# An antibody Fv against Clostridium acetobutylicum CA_C3711

We begin with an antibody Fv that sits across helix, strand and loop surfaces of CA_C3711, an uncharacterized protein from Clostridium acetobutylicum.

The starting design: VH: EVQLVESGGGLVQPGGSLRLSCAASGFIFDLYSMNWVRQAPGKGLEWVGQIGNEENGSTTHYAESVKGRFTISRDDSKNSLYLQMNSLKTEDTAVYYCARDRIFSPTIYYWGQGTTVTVSS VL: DIVMTQTPLSLSVTPGQPASISCKSSQSLVYNDGDTGLNWVLQKPGQSPQRLIYEASYRYSGVPDRFSGSGSGTDFTLKISRVEAEDVGVYYCMQNLYNITFGQGTKLEIK

The target: MSERIDISIELNGQQLDFCIPTEITMGRFTELMHQVLKGGVMPQNWTLKLKDKNIKVDDTDLIKELPIGSGDVFCILPTQERQENLNENI

This is the structural model for those sequences.
């Protein structure tokens, strides 16, 4: 049984709680959150960023090997935060 | 396991056309922007263009050297990326790589093995 | 387009010795979110390119710690503290702010 943690995603001033496995990569976690939140009231392109922790993560990093644990909160960030991506504007 | 497999390369005369394909697996394809990058024999890497993810509306961008001649498209139901090359020139001779970005980032993260296009009389 | 200029274009190194590659951009690569759009890519002989460094200084997972990136603005450096035989290949800097562009490449060979 893989170890799981309780985290939250902050969306529109509210926190959505999830119990997630730690034996998945950050990239896979982001993919799954996109599937779970699909069809909701979401920005058109977005990623996840840890609230109040300034760490750099690679898409292939396992969550269990990162300083991420129960009680951590992720923010939904529109991709505009990364300077009007060269490929995502008309 | 992420895999990108290019196909469709070959020999073509100047002025001709060729269509390259890239079959993708191991990830949710419609979430990622995709690139084509080429490398002429004995030369460096040159970006050809990009197509955005489904949420971006699959918008395309091209290098000036190919604008108007090349068209990038994708079929998310088939996990496939395409490059239509028209009005080919000898300068287009290269290995063409399919490349996937990081999730929601314009940073090339995975590269295919490449397919060779030779434009010669 | 943002022009990327690498020096040297060729480098021959005795195993165990350090190596240093410079990359200069025609304009600042720092975007308004604070990230630096400078990456390093390695192409080993007969292989597809592979990722090394993102945001000027961060190694991708699996990249040996003898590789380090530094720099900001327009001037960037890739260093290999002790070159090994497996490090042979062509190193490219790459900007990803607008219309991705690569440096000319630096060929690293072992003496």
């Amino acid at each position: 049984m893989s170890e799981r943690i309780d985290i939250s995603i902050e969306l529109n001033g509210q926190q959505l709680d999830f119990c997630i496995p730690t034996e998945i990569t950050m990239g896979r976690f982001t993919e799954l959150m996109h599937q779970v939140l699909k069809g909701g009231v979401m920005p058109q392109n977005w990623t996840l960023k840890l609230k109040d922790k300034n760490i750099k993560v690679d898409d292939t990093d396992l969550i269990k090997e990162l300083p991420i644990g129960s009680g951590d909160v992720f923010c939904i960030l529109p991709t505009q935060e990364r300077q009007e991506n060269l490929n995502e504007n008309i | 396991e992420v895999q990108l497999v290019e196909s469709g390369g070959g020999l073509v005369q100047p002025g001709g056309s060729l269509r390259l394909s890239c079959a993708a697996s191991g990830f949710i394809f419609d979430l990622y922007s995709m690139n084509w990058v080429r490398q002429a024999p004995g030369k460096g890497l040159e970006w050809v263009g990009q197509i955005g993810n489904e949420e971006n509306g699959s918008t395309t961008h091209y290098a000036e050297s190919v604008k108007g001649r090349f068209t990038i498209s994708r079929d998310d139901s088939k996990n496939s990326l395409y490059l239509q090359m028209n009005s080919l020139k000898t300068e287009d001779t290269a290995v063409y790589y399919c490349a996937r970005d990081r999730i929601f980032s314009p940073t090339i993260y995975y590269w295919g093995q490449g397919t060779t296009v030779t434009v010669s009389s | 387009d943002i022009v990327m200029t690498q020096t040297p274009l060729s480098l021959s190194v005795t195993p165990g010795q350090p190596a240093s590659i410079s990359c200069k951009s025609s304009q600042s690569l720092v975007y308004n979110d604070g990230d630096t759009g400078l990456n390093w890519v390695l192409q080993k002989p007969g292989q597809s390119p592979q990722r090394l460094i993102y945001e000027a200084s961060y190694r991708y997972s699996g990249v040996p710690d003898r590789f380090s990136g530094s720099g900001s603005g327009t001037d960037f450096t890739l260093k290999i503290s002790r070159v090994e035989a497996e490090d042979v290949g062509v190193y490219y800097c790459m900007q990803n702010l607008y219309n991705i562009t690569f440096g000319q490449g630096t060929k690293l060979e072992i003496k």

Every structure and outcome here is a computed prediction, plausible but untested by experiment. Numbering is sequential along each chain. Binder residues are marked VH or VL, and unmarked residues are the target's.

In the heavy chain, CDR-H1 rests on the helix around Glu31, CDR-H2 meets Gln44 and Asn45, and CDR-H3 reaches the acidic pair Asp58 and Asp59. The light chain also meets Asp58 and forms salt bridges with Lys56 and Arg82.

Each mutant is made from the best design so far, the reference, and its replacements are kept only if it ranks better.

## 1. VL 31 and 33

Changing VL Tyr31 to Leu and VL Asp33 to Asn leaves the ranking about the same. These CDR-L1 positions start with little contact. The leucine now lies against Gln80 and Gln83, but the Fv moves and VH Asn53 loses its hydrogen bond to Asn45, perhaps an even trade.

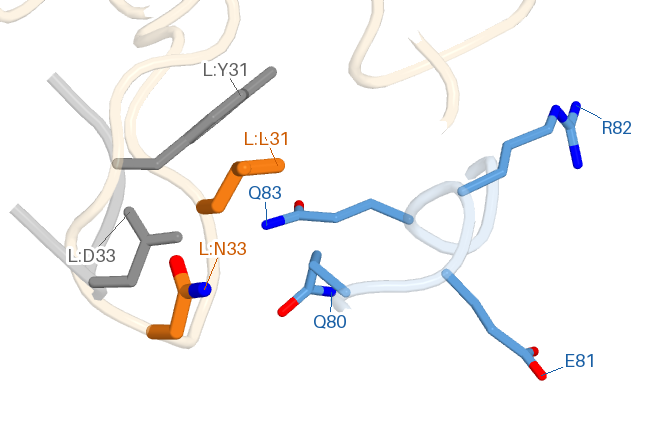
VL Tyr31 to Leu and VL Asp33 to Asn, with old side chains gray, new ones orange, and target Gln80 through Gln83 blue. In every panel, a dashed line is a polar contact in that particular model; the text counts only contacts that most of the models share.

## 2. VH 104; VL 31, 60 and 97

Next come VH Phe104 to Tyr, VL Tyr31 to Leu, VL Tyr60 to His and VL Leu97 to Tyr, and the mutant ranks worse. In CDR-H3, the phenylalanine nestles among His34, Asn45, Trp46 and Thr79. Tyrosine leaves that patch to hydrogen-bond with Val57 and Asp59, possibly because its hydroxyl needs a partner.

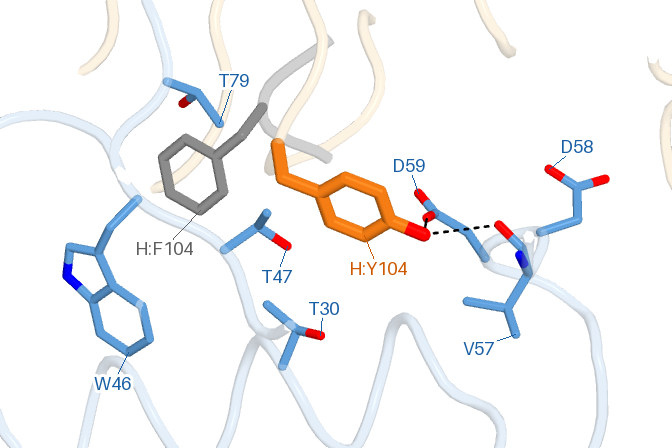
VH Phe104 to Tyr, with Trp46, Val57 and Asp59.

## 3. VH 27, 32, 55 and 105

Together, VH Phe27 to Tyr, VH Tyr32 to His, VH Glu55 to Asn and VH Ser105 to Arg probably rank worse. The shorter histidine loses the hydrogen bond to Glu31, and the new arginine finds no lasting partner. VH Arg102 also gives up its salt bridge to Asp59.

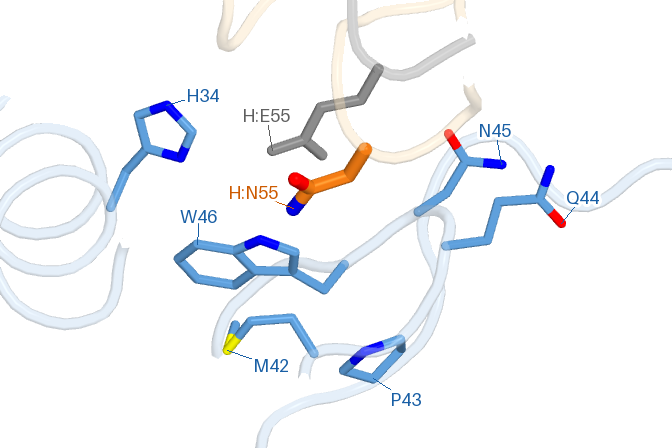
VH Glu55 to Asn, beside Gln44 and Trp46.

## 4. VH 33, 50 and 104; VL 99

The combination of VH Ser33 to Leu, VH Gln50 to Leu, VH Phe104 to Asn and VL Asn99 to Ile is predicted to impair binding. The polar asparagine abandons the Trp46 patch for Thr47 and Asp59. New hydrophobic contact with Leu86 apparently fails to compensate.

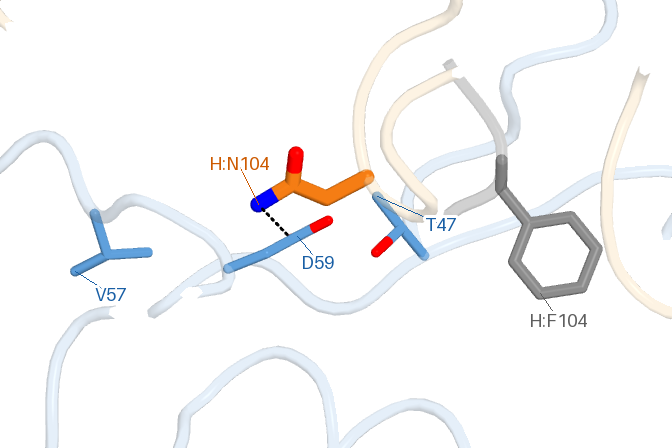
VH Phe104 to Asn near Thr47 and Asp59, with the old binder overlaid on the new pose.

## 5. VL 33 and 60

With VL Asp33 to Asn and VL Tyr60 to His, the mutant ranks better and becomes the reference. In CDR-L2, histidine hydrogen-bonds to Asp58, which tyrosine only grazes. The asparagine brushes Gln80, and the Fv resettles with VH Arg102 bridging to Asp58. Better engagement of that acid is a plausible reason, though neither replacement is tested alone.

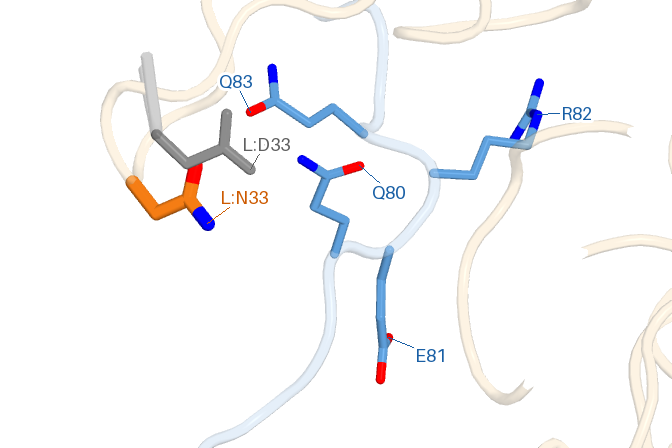
VL Asp33 to Asn, near Gln80 and Arg82.

## 6. VH 103 and 107

Pairing VH Ile103 to Lys with VH Thr107 to Asn is computed to be strongly unfavorable. Lysine keeps the backbone hydrogen bond to Asp59 but leaves Thr30 for His34, while VH 107 stays out of contact. A long, charged side chain may fit this helix face poorly.

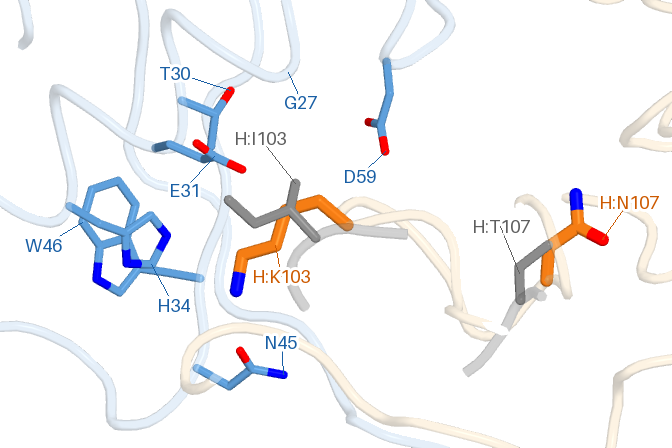
VH Ile103 to Lys and VH Thr107 to Asn, with Thr30, His34 and Asp59.

## 7. VH 55 and 108; VL 32 and 97

This mutant carries VH Glu55 to Ala, VH Ile108 to Arg, VL Asn32 to Ser and VL Leu97 to Tyr, and ranks far worse. The old residues supply contacts to Gln44 and Gln83. The mutant cannot be placed reliably, so contacts offer no explanation.

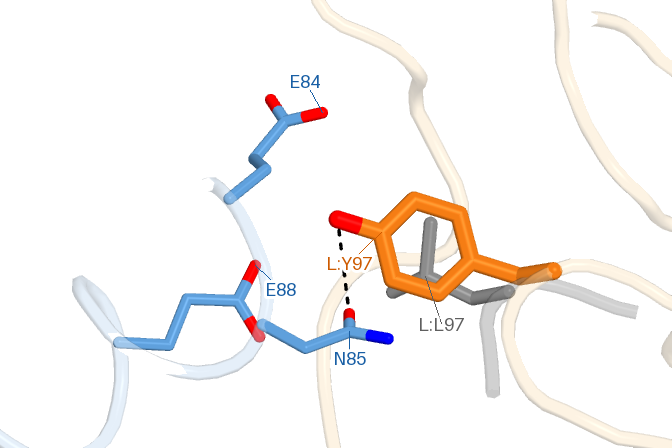
VL Leu97 to Tyr with Glu84, Asn85 and Glu88, the old binder overlaid on the new pose.

## 8. VH 31, 105 and 109; VL 61

Now take VH Leu31 to Gln, VH Ser105 to Leu, VH Tyr109 to His and VL Ser61 to His, a set predicted to impair binding. The tyrosine spans Asp58, Asp59 and Thr60, whereas its replacement bonds only to Asp59. VL 61 also releases Asp58, and VH Arg102 loses its salt bridges, suggesting a poorer fit to the acidic loop.

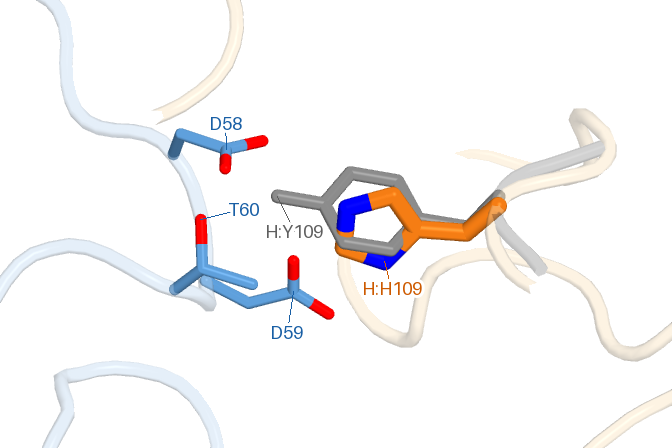
VH Tyr109 to His, beside Asp58, Asp59 and Thr60.

## 9. VH 33, 55 and 104; VL 32

Combining VH Ser33 to Tyr, VH Glu55 to Ala, VH Phe104 to Pro and VL Asn32 to Ser is computed to be favorable, giving a new reference. The phenylalanine by now only skims Thr79, while proline sits against Thr47 and may stiffen the loop. VL Ser32 adds a hydrogen bond to Gln80. Alanine preserves the backbone bond to Gln44 while shedding negative charge near an acidic target. We cannot divide the credit.

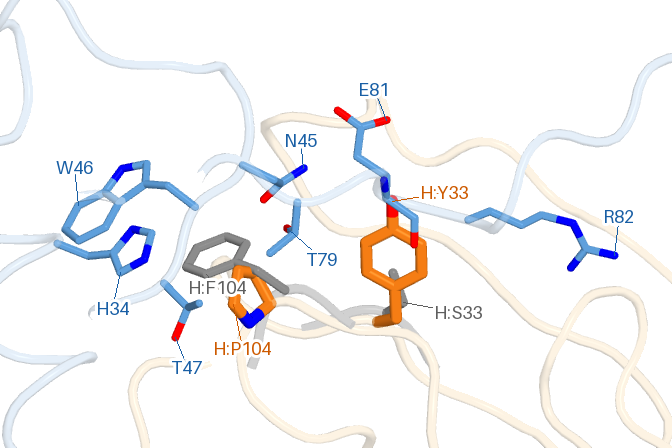
VH Phe104 to Pro and VH Ser33 to Tyr, with Asn45, Thr47 and Thr79.

## 10. VH 108; VL 31, 54 and 60

After VH Ile108 to Arg, VL Tyr31 to Leu, VL Tyr54 to Trp and VL His60 to Lys, the design ranks worse. Arginine gains salt bridges to Asp58 and Asp59, but lysine loses histidine's bond to Asp58, and CDR-H3 slips off Thr30 and Thr47. New charge pairs may not repay a disturbed fit.

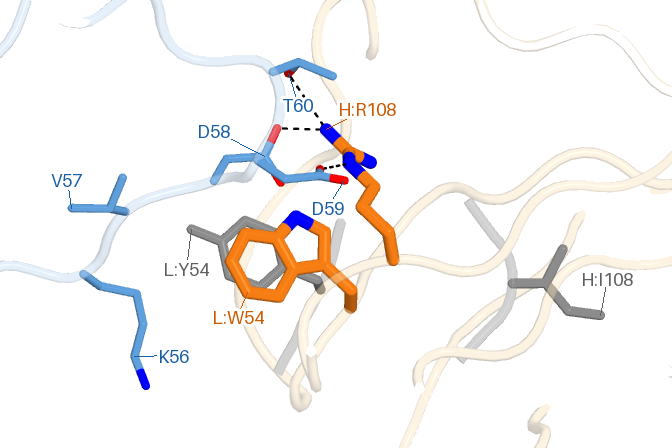
VL Tyr54 to Trp and VH Ile108 to Arg, along Lys56 through Thr60.

## 11. VH 28; VL 60

Changing VH Ile28 to Arg and VL His60 to Asn is computed to be roughly neutral. Arginine holds on to Glu31 but not Gln35. Asparagine preserves the hydrogen bond to Asp58, suggesting that another compact donor can serve here.

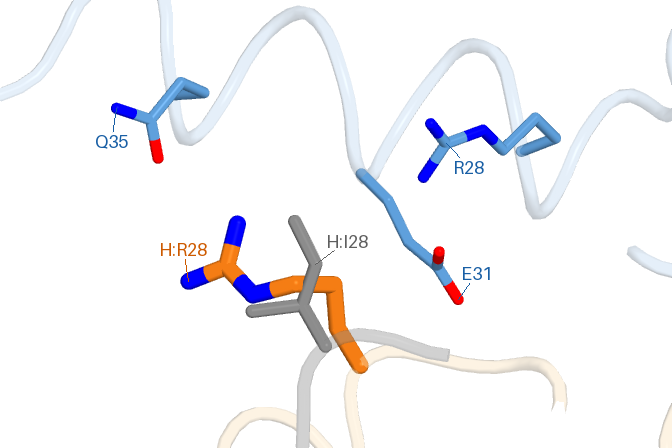
VH Ile28 to Arg, near Glu31 and Gln35.

## 12. VH 102 and 109

The mutant with VH Arg102 to Lys and VH Tyr109 to His ranks worse. Either basic residue only brushes the acidic loop here. Histidine touches Asp59 but loses tyrosine's hydrogen bond to Asp58 and its contact with Thr60, the likelier cost.

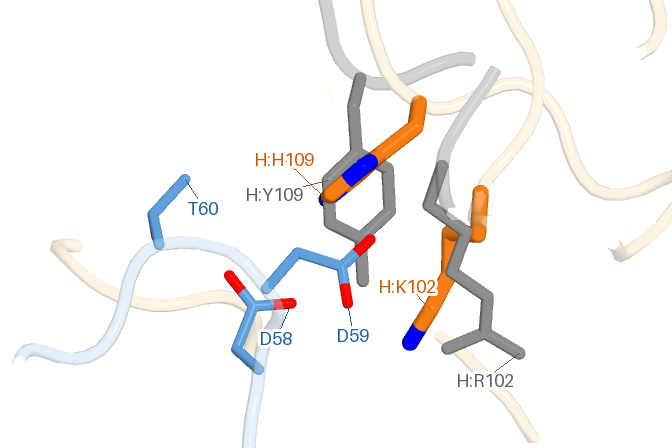
VH Tyr109 to His and VH Arg102 to Lys, with Asp58 through Thr60.

## 13. VH 33 and 104; VL 32 and 60

Reverting VH Tyr33 to Ser, VH Pro104 to Phe, VL Ser32 to Asn and VL His60 to Tyr probably ranks worse. Phenylalanine reaches more of the target than proline, but light-chain hydrogen bonds to Gln80 and Asp58 disappear, which may matter more.

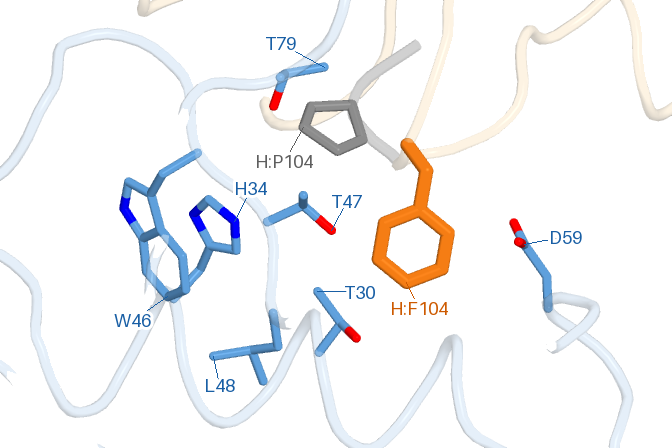
VH Pro104 to Phe, among Thr30, Thr47 and Asp59.

## 14. VH 55; VL 31, 97 and 100

Here VH Ala55 to Glu, VL Tyr31 to Leu, VL Leu97 to Tyr and VL Ile100 to Pro are predicted to impair binding severely. Glutamate adds a hydrogen bond to the Asn45 backbone. However, VL 31 and VL 97 slide from Gln83 to Gln80, and CDR-H3 loses packing at Thr30 and Thr47, so the cost may lie in the overall rearrangement.

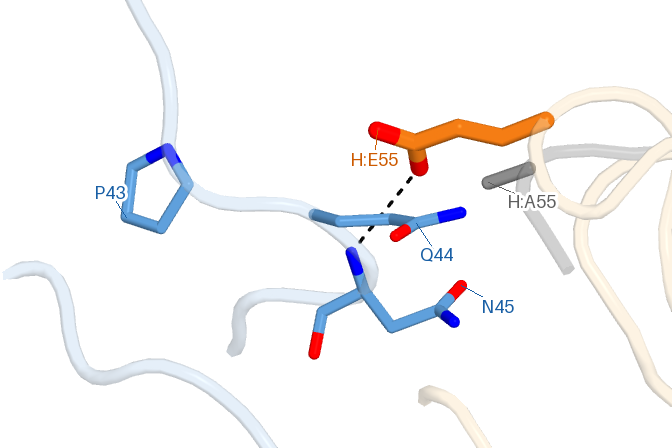
VH Ala55 to Glu, beside Gln44 and Asn45.

## 15. VH 106; VL 54, 97 and 98

The set VH Pro106 to Gly, VL Tyr54 to Trp, VL Leu97 to Tyr and VL Tyr98 to Gly is predicted to improve binding, and is carried forward. The larger framework tryptophan covers Val57 as well as Asp58. In CDR-L3, VL Tyr97 pairs backbone to backbone with Gln83, while VL Gly98 keeps the backbone bond to Arg82. VH Arg102 regains its salt bridge to Asp59. The glycines may let both loops settle, though no replacement is isolated.

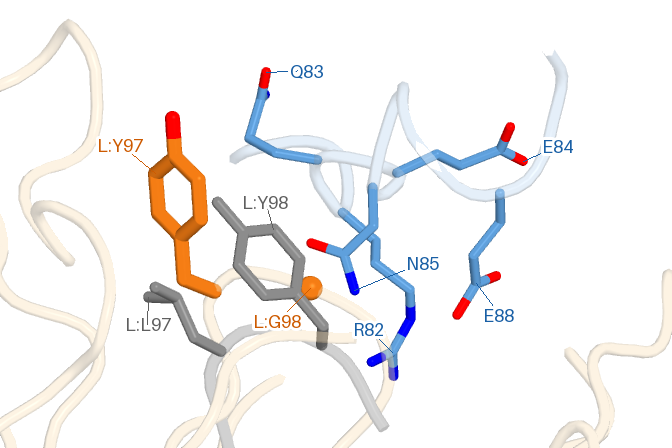
VL Tyr98 to Gly and VL Leu97 to Tyr, with Arg82 and Gln83.

## 16. VH 55 and 104; VL 31 and 98

With VH Ala55 to Glu, VH Pro104 to Tyr, VL Tyr31 to Leu and VL Gly98 to Tyr, the mutant ranks far worse. Proline now occupies the Trp46 patch in the reference. Its replacement pushes toward Leu48 and the acidic loop, making broad contact but perhaps displacing VH Arg102, which loses Val57 and Asp59.

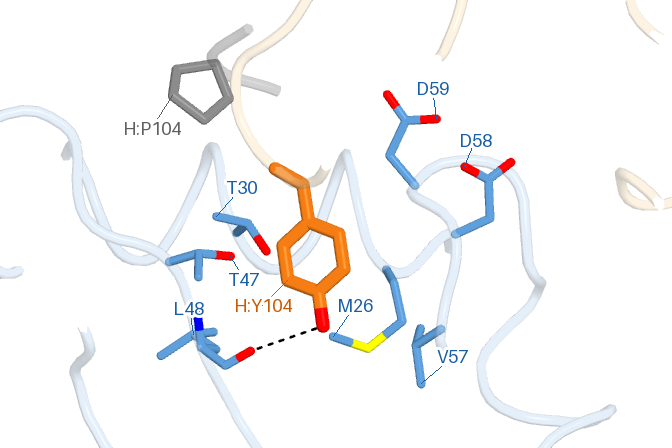
VH Pro104 to Tyr near Leu48, Val57 and Asp59, with the old binder overlaid on the new pose.

## 17. VL 35 and 100

Introducing VL Asp35 to Trp and VL Ile100 to Glu is computed to be highly unfavorable. Tryptophan trades the salt bridge with Lys56 for contact with Leu77 and Thr79. Glutamate gains a bridge to Arg82, apparently too little in return.

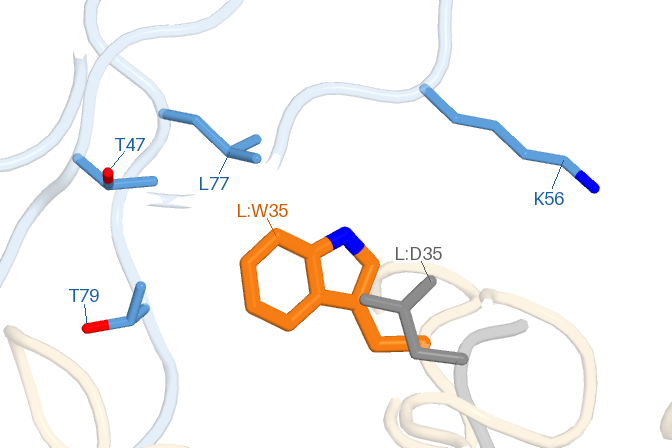
VL Asp35 to Trp, with Lys56, Leu77 and Thr79.

## 18. VH 33 and 104; VL 33 and 97

Returning VH Tyr33 to Ser, VH Pro104 to Phe, VL Asn33 to Asp and VL Tyr97 to Leu ranks far worse. Phenylalanine fills the Trp46 patch and aspartate pairs with Arg82. Yet the Fv repositions and loses backbone hydrogen bonds to Glu31, Gln44 and Gln83, which may explain the drop.

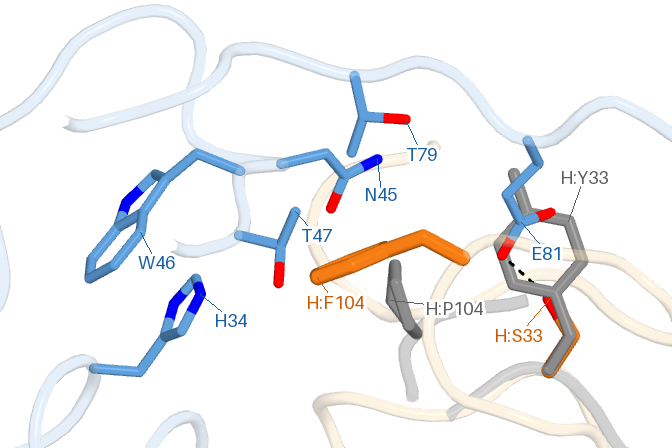
VH Pro104 to Phe and VH Tyr33 to Ser near Trp46 and Glu81, with the old binder overlaid on the new pose.

## 19. VH 32 and 56

Together, VH Tyr32 to Trp and VH Asn56 to Thr are predicted to impair binding greatly. Tryptophan retains the Glu31 contacts and threonine leans on Asn45, so local contacts explain little. The cost may be indirect, as VH Tyr33 and VH Asn53 lose their hydrogen bonds to Asn45.

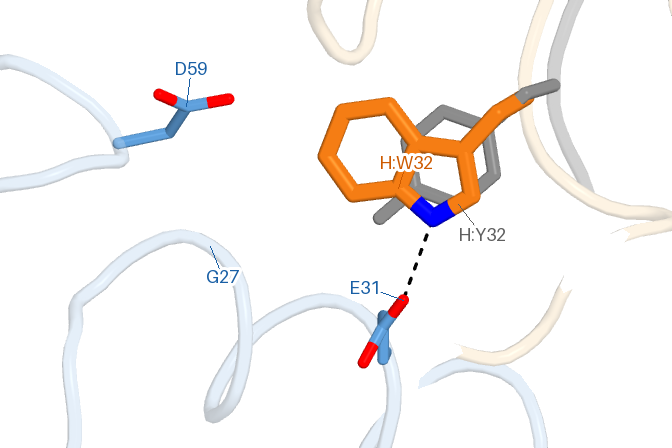
VH Tyr32 to Trp, with Gly27, Glu31 and Asp59.

## What this target wants

The best design is mutant 15, which inherits the replacements of mutants 5 and 9. It ranks far better than the start, with a confidently predicted interface.

Its sequence: VH: EVQLVESGGGLVQPGGSLRLSCAASGFIFDLYYMNWVRQAPGKGLEWVGQIGNEANGSTTHYAESVKGRFTISRDDSKNSLYLQMNSLKTEDTAVYYCARDRIPSGTIYYWGQGTTVTVSS VL: DIVMTQTPLSLSVTPGQPASISCKSSQSLVYSNGDTGLNWVLQKPGQSPQRLIWEASYRHSGVPDRFSGSGSGTDFTLKISRVEAEDVGVYYCMQNYGNITFGQGTKLEIK

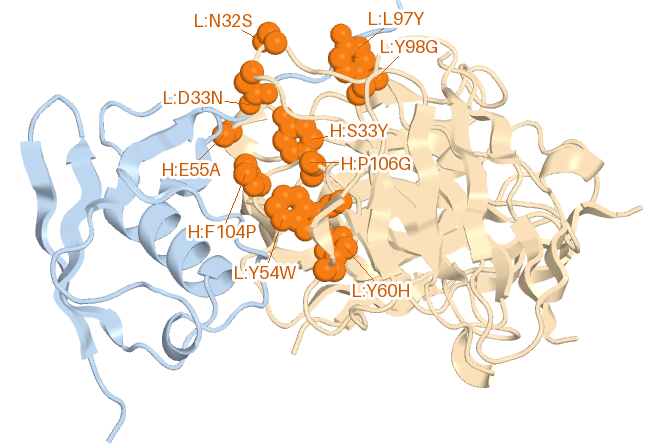
The final complex, with the target pale blue, the binder pale orange, and side chains that differ from the start as orange spheres.

The replacements come in groups, so these lessons are inferences. At the acidic loop around Asp58, the predictions favor well-placed hydrogen-bond donors: VH Tyr109, VH Arg102, VL Ser61, and histidine or asparagine at VL 60. VL Trp54 adds aromatic packing, and the acids VL Asp35 and VL Glu55 answer Lys56.

On the helix, they favor VH Tyr32 and hydrophobic VH Ile103, with compact, nonpolar VH Pro104 against nearby Trp46. VH Tyr33 and VH Asn53 supply polar partners for Asn45. Small residues suffice at VH 55 and VL 98, where the backbone bonds, while neutral VL Tyr31, VL Asn33 and VL Tyr97 line Gln80 and Gln83.

The predictions disfavor designs with tyrosine or asparagine at VH 104, histidine at VH 109, lysine at VH 103 or tryptophan at VL 35, and they warn against gaining a contact at the expense of the surrounding fit.